The target was a PqqD family protein from unclassified Candidatus Aminicenantes, possibly just one domain of it: MAKPLNLLELIPKRIAKWEEVEGLVVILKPKFSHPWMREHLLPRLKKPYYRVKLDEIGSSVWRLCDGQRTVEEIGKILSQSFGEKIEPLYERLSYFFQMLERNRFLNLTQKDQNSGQ

The starting binder was an antibody Fv: VH: EVQLQESGPSLVKPSQTLSLTCSVTGDSDTGYAWSWIRKFPGNKLEYMGYIYGSGSTNYHPSLKSRISITRDTSKNQYYLQLNSVTTEDTATYYCARGSGYYWGQGTSVTVSS VL: DIVLTQSPATLSVTPGDSVSLSCRASQSVVNFLHWYQQKSHESPRLLIKYASTLVSGIPSRFSGSGSGTDFTLSINSVETEDFGMYFCQQDLLAPFTFGGGTKLEIK

Folding the sequences together gives this model.
């Protein structure tokens, strides 16, 4: 887990399948995470994914996780869009990103040391 | 426009439970965090804890063994219980939305025999 | 816990003076530092959020600066209604904490 200050510098990028349903994000979590089971057993299931529904704020965060901006930049965008509703901002973002990373829905990578950003 | 109003006893005896109510008008409680904050004599402010729209709470570690923050969303009310009070719990108690964008007017509570 | 140290404890000024109030954090809070005003017998009022963003409805004579550990609230040309207590507050890490306050009083 990244420390709170280190989290702000990380760049999230979605890696899970997802869809939009009535303007909200639904993340698709494979029922098998083991590589062999994902290759050989998952395609045989009638419903191969658990559906993880995000609320309006979570959906907005998810859409911003395209690998192009830091968590800090995402936080600024959310503050402009949602104002007081996302506060305490850092604690809520930290919890949300930890949940997403734990479920392997996205990668958190550091800024490239050679990027100058 | 959102308005918050604290209510409860102004005098509580040591070892009793302090119970306060925050009544909210003019807004939905969906998505906001709601805080209890107190101001001691001498102007020291302390975040006691807060409750999220999900019902999850976060308490100040020094209060965790004796504090409870709960809600009744159908009434737009938030509740503070502080068990086993001492004279050191004498303070003005505020409820607030979020980190402190809107505050109630405060209710003064004295803990005394 | 993150300790916020405000200085000076009391600042005596004449209306029209320009002043700066200091808040120093025991560790970096990035820009998660907010400023409140509290007048006698009133509830706190949010002035500045995220170190430097002026809250809607707050007079432009108030401004905030700083990041990391050192923060400043500035009041350009103090008015009589500005006297009272000023608190900084951080919400980066729980438990969220307030500074001890600076009393702005008439000289």
């Amino acid at each position: 887990m990244a420390k709170p200050l280190n989290l702000l510098e990380l760049i999230p990028k979605r890696i899970a399948k997802w869809e939009e349903v009535e303007g909200l994000v639904v993340i698709l979590k494979p029922k098998f995470s083991h590589p062999w089971m994902r290759e050989h057993l998952l395609p045989r299931l009638k419903k191969p994914y658990y559906r993880v529904k995000l609320d309006e704020i979570g959906s907005s965060v998810w859409r911003l996780c395209d690998g192009q901006r830091t968590v800090e930049e995402i936080g600024k965008i959310l503050s402009q869009s949602f104002g007081e509703k996302i506060e305490p901002l850092y604690e809520r973002l930290s919890y949300f990103f930890q949940m997403l990373e734990r479920n392997r829905f996205l990668n958190l990578t550091q800024k490239d040391q050679n990027s100058g950003q | 426009e959102v308005q918050l109003q604290e209510s409860g006893p102004s005098l509580v005896k040591p070892s009793q439970t302090l119970s306060l109510t925050c009544s909210v008008t003019g807004d939905s409680d969906t998505g906001y965090a709601w805080s209890w904050i107190r101001k001691f004599p001498g102007n020291k402010l302390e975040y006691m804890g807060y409750i999220y729209g999900s019902g999850s709470t976060n308490y100040h570690p020094s209060l965790k063994s004796r504090i409870s923050i709960t809600r009744d969303t159908s009434k737009n009310q938030y509740y503070l219980q502080l068990n086993s009070v001492t004279t050191e719990d004498t303070a003005t108690y505020y409820c607030a939305r979020g980190s402190g964008y809107y505050w109630g007017q405060g209710t003064s509570v004295t803990v005394s025999s | 816990d993150i300790v916020l140290t405000q200085s000076p404890a009391t600042l005596s000024v004449t209306p029209g003076d320009s002043v700066s109030l200091s808040c120093r954090a025991s560790q970096s809070v990035v820009n998660f530092l907010h400023w409140y005003q509290q007048k006698s017998h009133e509830s706190p009022r949010l002035l500045i959020k995220y170190a430097s963003t002026l809250v809607s409805g707050i007079p432009s004579r108030f401004s905030g600066s700083g990041s990391g550990t050192d923060f400043t609230l500035s009041i350009n040309s103090v008015e009589t209604e500005d006297f009272g207590m000023y608190f900084c507050q951080q919400d980066l890490l729980a438990p969220f904490t307030f500074g001890g306050g600076t009393k702005l009083e008439i000289k």

The site centred on the target's stretch from E84 to R92, where E87 and P88 form a loop between helical segments. In the starting model, the heavy chain met the charged residues E84, K85, E87, E91 and R92, while the light chain mostly covered the greasier P4, L5, L8, L89 and Y90. Both chains touched P88.

Binder residues carry the prefix H: (heavy) or L: (light) and are numbered sequentially along each chain; target residues have no prefix. Every structure and outcome here was computed, not measured. Each round mutated the best design so far, the incumbent, and was judged against it.

## Round 1: H:A33

H:A33->K replaced a small CDR-H1 residue that grazed E87 and P88. The variant came out far behind in the prediction and had no reliable pose. Lysine might seem a natural partner for E87, but there was probably no room for it.

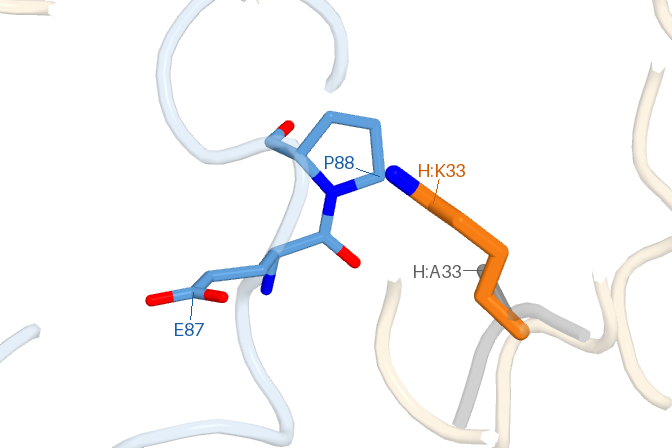
H:A33->K overlaid on the incumbent's pose near E87 and P88, with the old side chain gray, the new one orange and target residues blue. Here and below, any dashes link polar atoms that lie close in one sampled model; a bond that most other predictions lack is treated as absent in the text.

## Round 2: H:Y32

H:Y32->G removed a CDR-H1 ring that lay against E84 and K85. The prediction put it far behind, with its placement uncertain. Glycine leaves nothing to cover those long side chains and may also have loosened the loop.

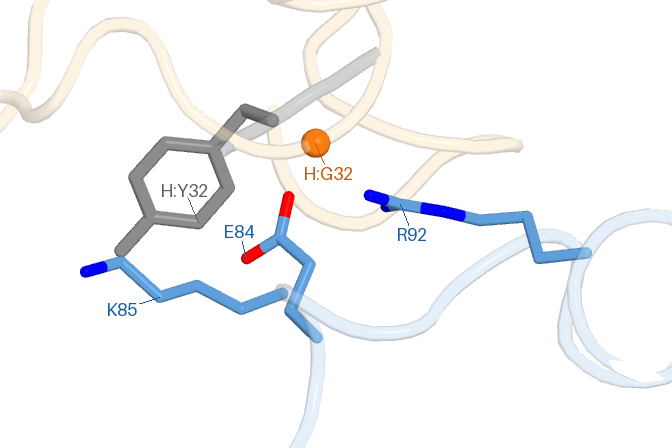
H:Y32->G overlaid on the incumbent's pose, with E84, K85 and R92.

## Round 3: L:D91

L:D91->E lengthened an acidic CDR-L3 residue at the edge of P88. It came out behind in the prediction, without a dependable pose. Keeping a negative charge and extending its reach plausibly suited this acidic site poorly.

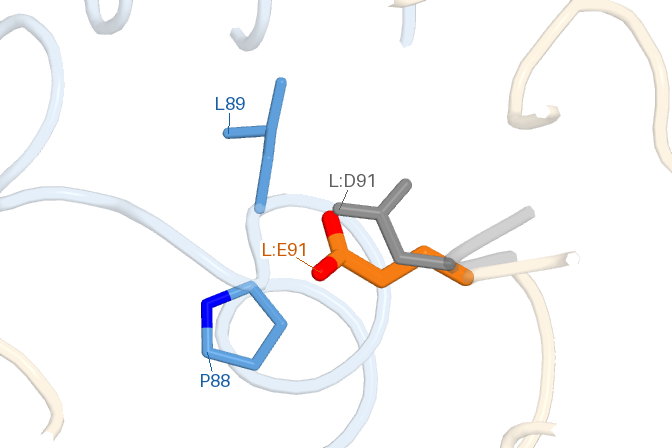
L:D91->E beside P88 and L89.

## Round 4: H:Y102

H:Y102->N changed a CDR-H3 tyrosine that only brushed E84. The variant fell far behind in the prediction, and its docking was unresolved. So slight a contact does not explain the loss; the ring may have supported the antibody's own loop.

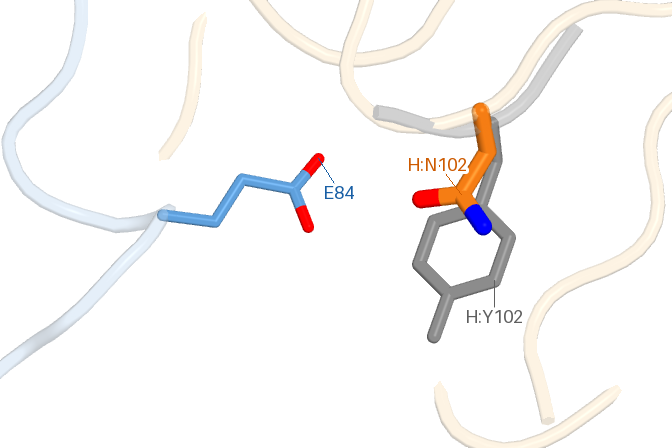
H:Y102->N overlaid on the incumbent's pose near E84.

## Round 5: H:Y32

H:Y32->M put a flexible hydrophobic chain in place of the ring resting on E84 and K85. This finished far behind in the prediction, with no trustworthy pose. Together with the glycine result, it suggested that tyrosine's flat shape or hydroxyl mattered beyond simple greasiness.

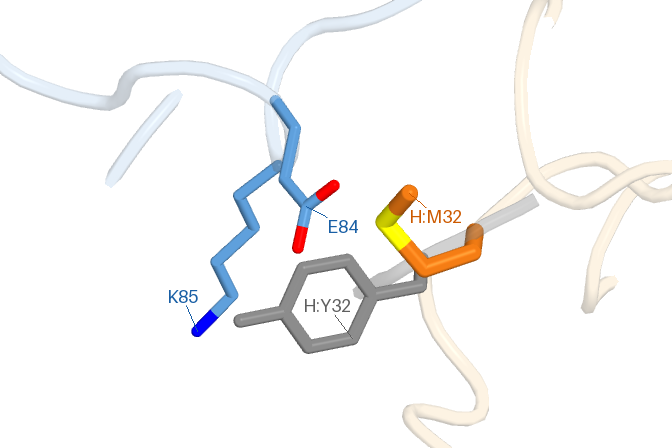
H:Y32->M beside E84 and K85.

## Round 6: H:G53, H:Y101 and L:F32

H:G53->K, H:Y101->R and L:F32->Y were made together. The glycine had no lasting target contact, H:Y101 lay against E84 and E87 and hydrogen-bonded to the latter, and L:F32 covered L89 and Y90.

In the prediction, the combination landed far behind and could not be placed with confidence. Crowding in CDR-H2 or a hydroxyl against a hydrophobic patch could have hurt, but the effects were not separable.

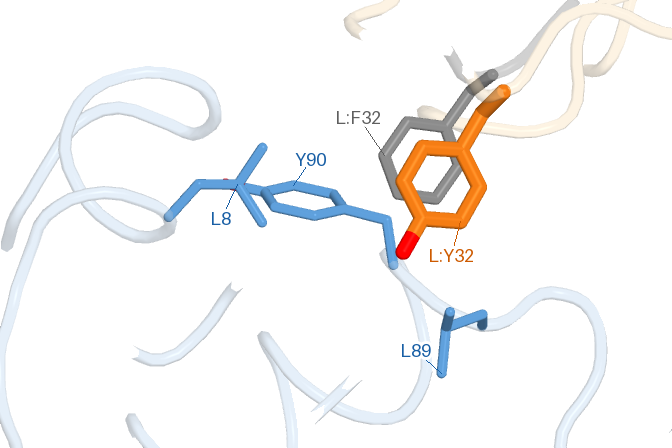
L:F32->Y overlaid on the incumbent's pose, with L8, L89 and Y90.

## Round 7: H:R97

H:R97->N replaced the CDR-H3 arginine that leaned on E84 and formed a salt bridge with it. The result was far behind in the prediction, its binding geometry undetermined. Short, neutral asparagine probably lacked both the reach and the charge for E84.

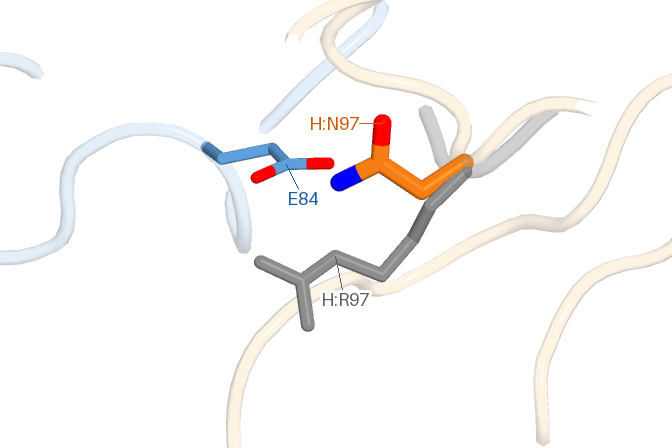
H:R97->N overlaid on the incumbent's pose near E84.

## Round 8: L:F96

L:F96->L exchanged the CDR-L3 ring against P88 for a smaller, branched side chain. The prediction left this variant far behind, with no settled pose. Aromatic faces stack well on proline, which leucine probably could not imitate.

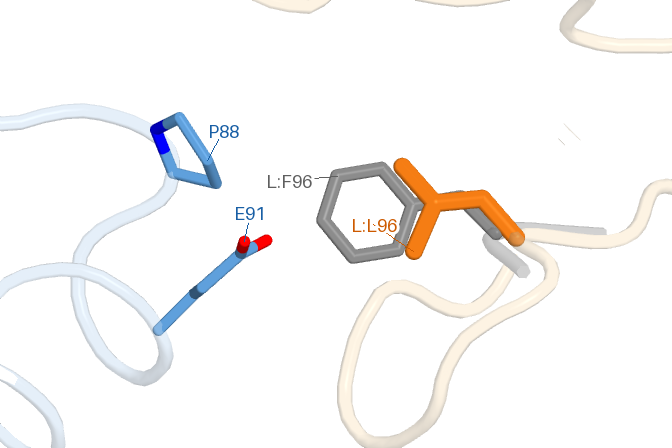
L:F96->L overlaid on the incumbent's pose, with P88 and E91.

## Round 9: H:Y50, L:D91 and L:A94

This round combined H:Y50->W, L:D91->R and L:A94->I. The tyrosine touched and hydrogen-bonded to E91, the aspartate skimmed P88, and the alanine had no consistent contact.

The variant came out behind in the prediction, and its pose was unreliable. Every replacement was larger, so crowding was plausible, though none could be blamed individually.

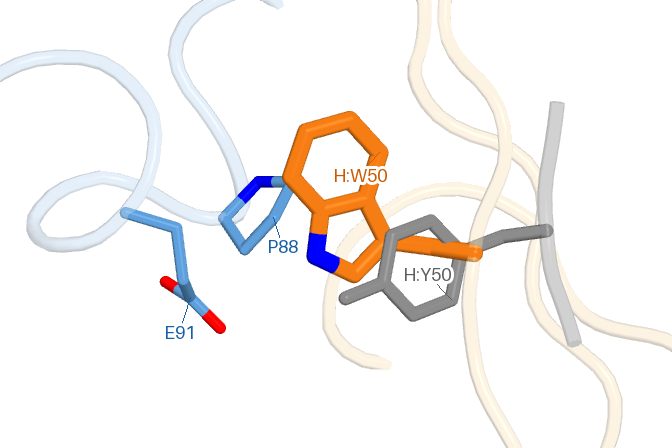
H:Y50->W beside P88 and E91.

## Round 10: H:Y32, H:N58 and H:Y101

H:Y32->W, H:N58->R and H:Y101->N altered the ring on E84 and K85, a hydrogen-bond partner of E91, and the tyrosine spanning E84 and E87, respectively.

Together they fell far behind in the prediction, leaving no credible pose. Several contacts with the charged surface were disturbed at once, so tryptophan's own fit at H:32 remained unknown.

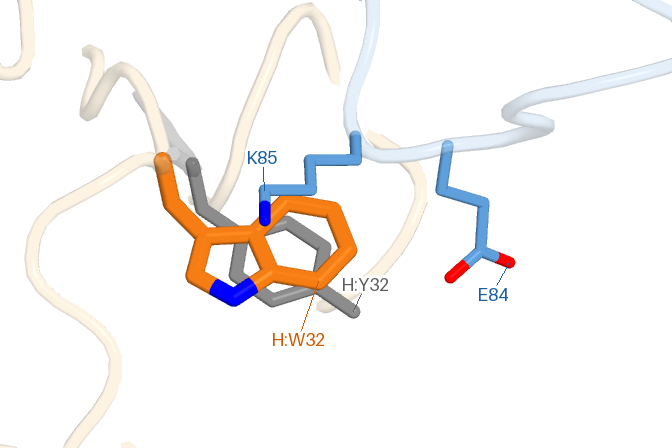
H:Y32->W beside E84 and K85.

## Round 11: H:Y52, H:Y102 and L:F96

H:Y52->N accompanied H:Y102->K and L:F96->I. H:Y52 rested on P88 and R92 and hydrogen-bonded to E91, H:Y102 brushed E84, and L:F96 lay against P88.

The set ended far behind in the prediction, with uncertain docking. Losing the ring at H:102 or L:96 had already been costly alone, so this said little about H:Y52->N.

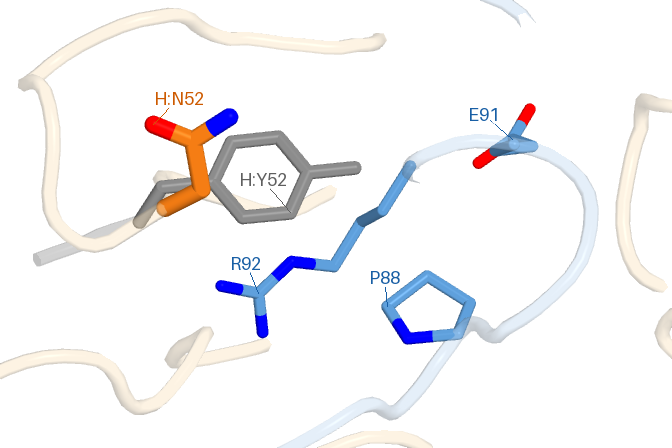
H:Y52->N beside P88, E91 and R92.

## Round 12: H:R97

H:R97->A cut the salt-bridge partner of E84 down to a methyl group. The prediction placed it far behind and offered no firm pose. As with asparagine, the likely cause was the missing long, positive side chain.

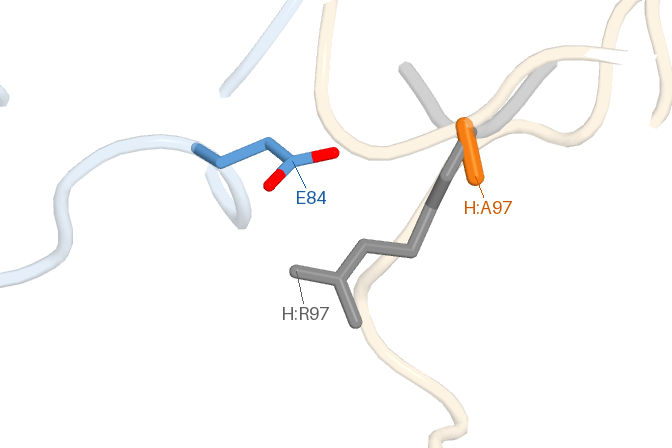
H:R97->A overlaid on the incumbent's pose near E84.

## Round 13: L:L92

L:L92->P changed a CDR-L3 leucine that lay against Y90. It came out far behind in the prediction, without a convincing pose. Proline restricts the backbone and removes its NH donor, so it may have distorted the loop as well as shortening the side chain.

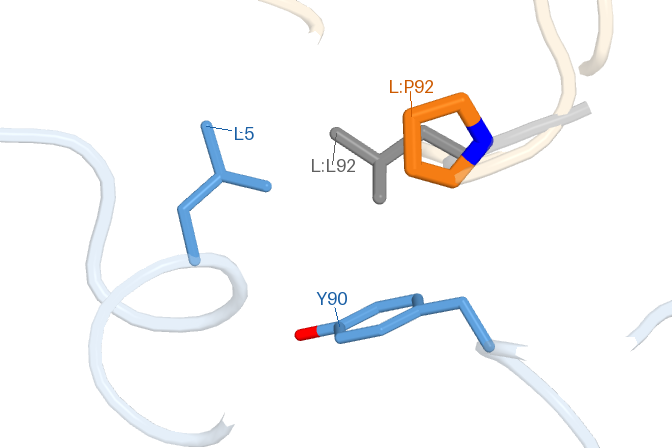
L:L92->P beside L5 and Y90.

## Round 14: H:Y101

H:Y101->R, now alone, replaced the tyrosine that touched E84 and E87 and hydrogen-bonded to E87. It came out ahead in the prediction and became the incumbent.

The arginine lay against E84 but lost the contact with E87. That glutamate gained a hydrogen bond from the H:S99 backbone and lost its bond to L:Y50. No new salt bridge appeared, so any benefit from charge was perhaps a general attraction to the acidic surface. Round 6 had therefore not shown that this arginine was harmful in itself.

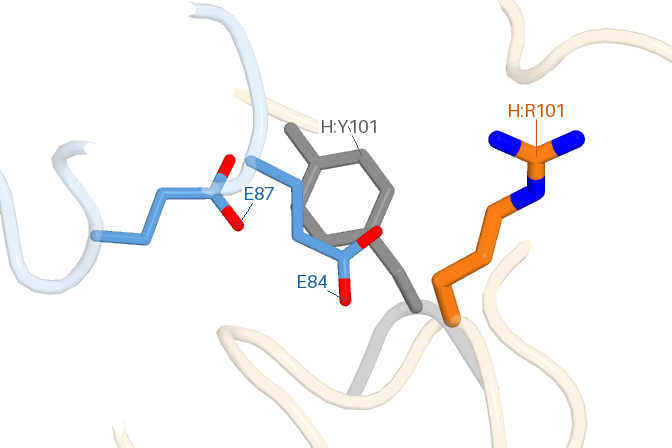
H:Y101->R beside E84 and E87.

## Round 15: H:Y52, H:R101 and L:D91

H:Y52->N and L:D91->A were combined with the reversion H:R101->Y. In the incumbent, H:Y52 rested on R92, H:R101 touched E84, and L:D91 grazed P88 and Y90. The prediction put this variant ahead, and it became the incumbent with all three mutations.

The pose shifted. H:N52 had no persistent target contact, H:Y101 again touched E84 and hydrogen-bonded to E87, and L:A91 sat against E87. L:V30 gained contact with E72 and K76, and L:N31 hydrogen-bonded to S79. Hydrogen bonds were lost from the H:G31 backbone to R92, from H:N58 to E91, and from the H:S99 backbone to E87.

A small, neutral residue at L:91 may have let E87 approach without repulsion, consistent with the setbacks involving glutamate and arginine there. Removing the H:52 ring may also have freed the pose to move. Neither mutation was tested alone.

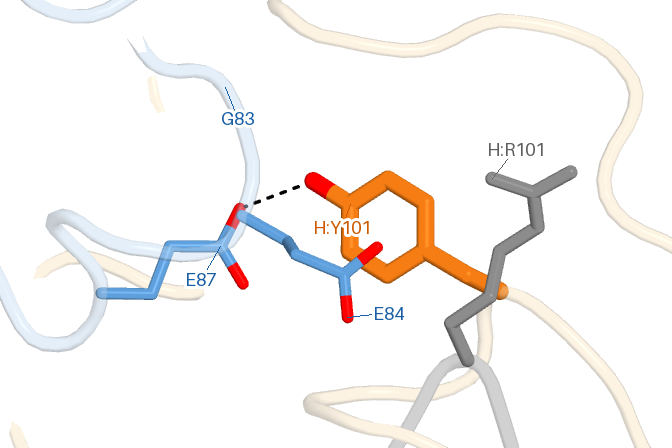
H:R101->Y beside G83, E84 and E87.

## Round 16: L:F32

L:F32->M replaced a CDR-L1 ring that now spanned G75, S79, I86, E87 and L89. This variant dropped far behind in the prediction.

Methionine retained only L89. L:Y50 lost its packing on G83, L:A91 left E87, and the backbone hydrogen bond between L:L92 and L89 disappeared. New packing of H:R97 on E84 and L:L92 on Y90 did not compensate. The broad, rigid ring had probably seated its neighbours too.

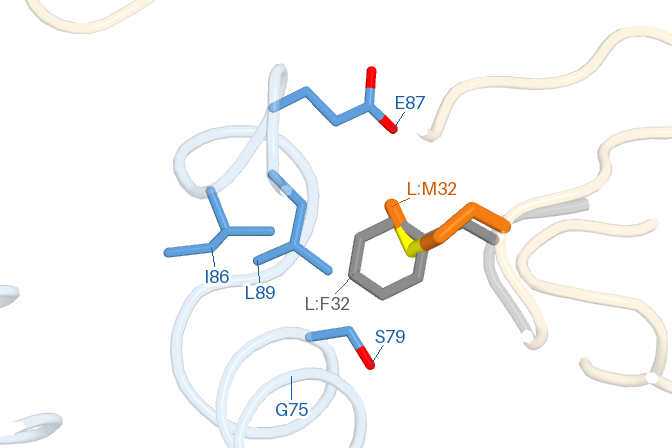
L:F32->M among G75, S79, I86, E87 and L89.

## Round 17: H:G98, H:Y101 and L:L93

H:G98->Y, H:Y101->R and L:L93->F came together. The glycine skimmed E84, the tyrosine touched E84 and hydrogen-bonded to E87, and the leucine rested on Y90.

The prediction left them far behind, with the complex poorly defined. The added rings may have crowded the interface, or arginine may have suited the shifted pose less well; the causes could not be separated.

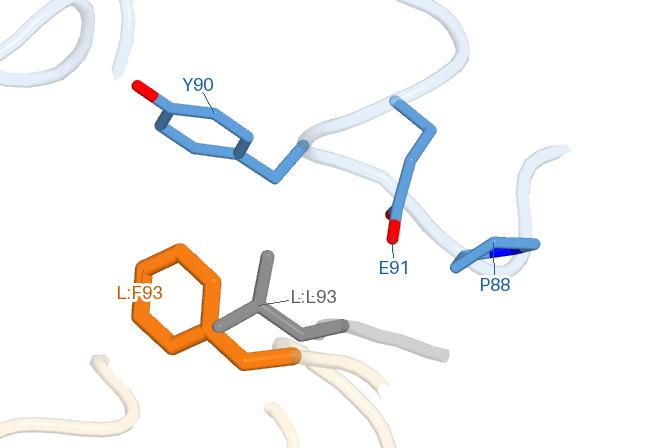
L:L93->F overlaid on the incumbent's pose, with P88, Y90 and E91.

## Round 18: L:Y50

L:Y50->I replaced a CDR-L2 tyrosine that lay against S79 and G83 and hydrogen-bonded to E87 and the G83 backbone. It came out behind in the prediction.

Isoleucine kept only the S79 contact, while L:L92 gained packing on Y90. The lost reach and hydroxyl probably explained the decline.

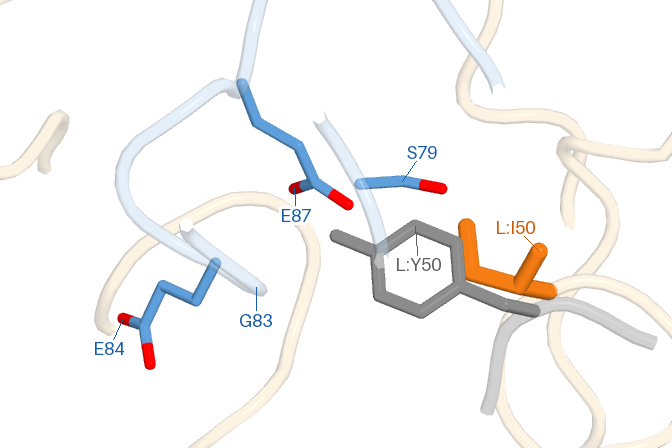
L:Y50->I beside S79, G83, E84 and E87.

## What the predictions favor

The best design was that of round 15: VH: EVQLQESGPSLVKPSQTLSLTCSVTGDSDTGYAWSWIRKFPGNKLEYMGYINGSGSTNYHPSLKSRISITRDTSKNQYYLQLNSVTTEDTATYYCARGSGYYWGQGTSVTVSS VL: DIVLTQSPATLSVTPGDSVSLSCRASQSVVNFLHWYQQKSHESPRLLIKYASTLVSGIPSRFSGSGSGTDFTLSINSVETEDFGMYFCQQALLAPFTFGGGTKLEIK

It differed from the start only by H:Y52->N and L:D91->A, since H:101 had returned to tyrosine. It came out far ahead of the start in the prediction, with a moderately confident interface.

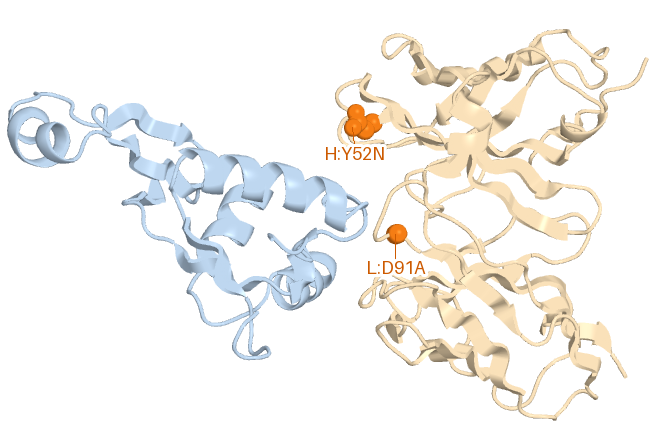
The final complex, with the target pale blue, the binder pale orange and side chains that differ from the start as orange spheres.

The predictions favored surrounding E87 with hydrogen-bonding side chains, supplied in the final model by H:S99, H:Y101, L:H34 and L:Y50, with a small, neutral residue at L:91. They favored arginine at H:97 for E84 and tyrosine at H:32 across E84 and K85, the latter also forming a salt bridge with H:D29. Arginine at H:101 helped only in the starting background.

On the light chain, they favored phenylalanine at L:32 over the patch from G75 to L89, phenylalanine at L:96 against P88, and tyrosine at L:50 reaching G83. The CDR-L3 backbone bonded to L89, Y90 and E91, while the CDR-H2 side-chain bonds to E91 appeared dispensable in the final pose.

The changes to avoid, by these predictions, were giving up those rings or the one at H:102, neutralizing H:97, and placing lysine at H:33, glutamate at L:91 or proline at L:92.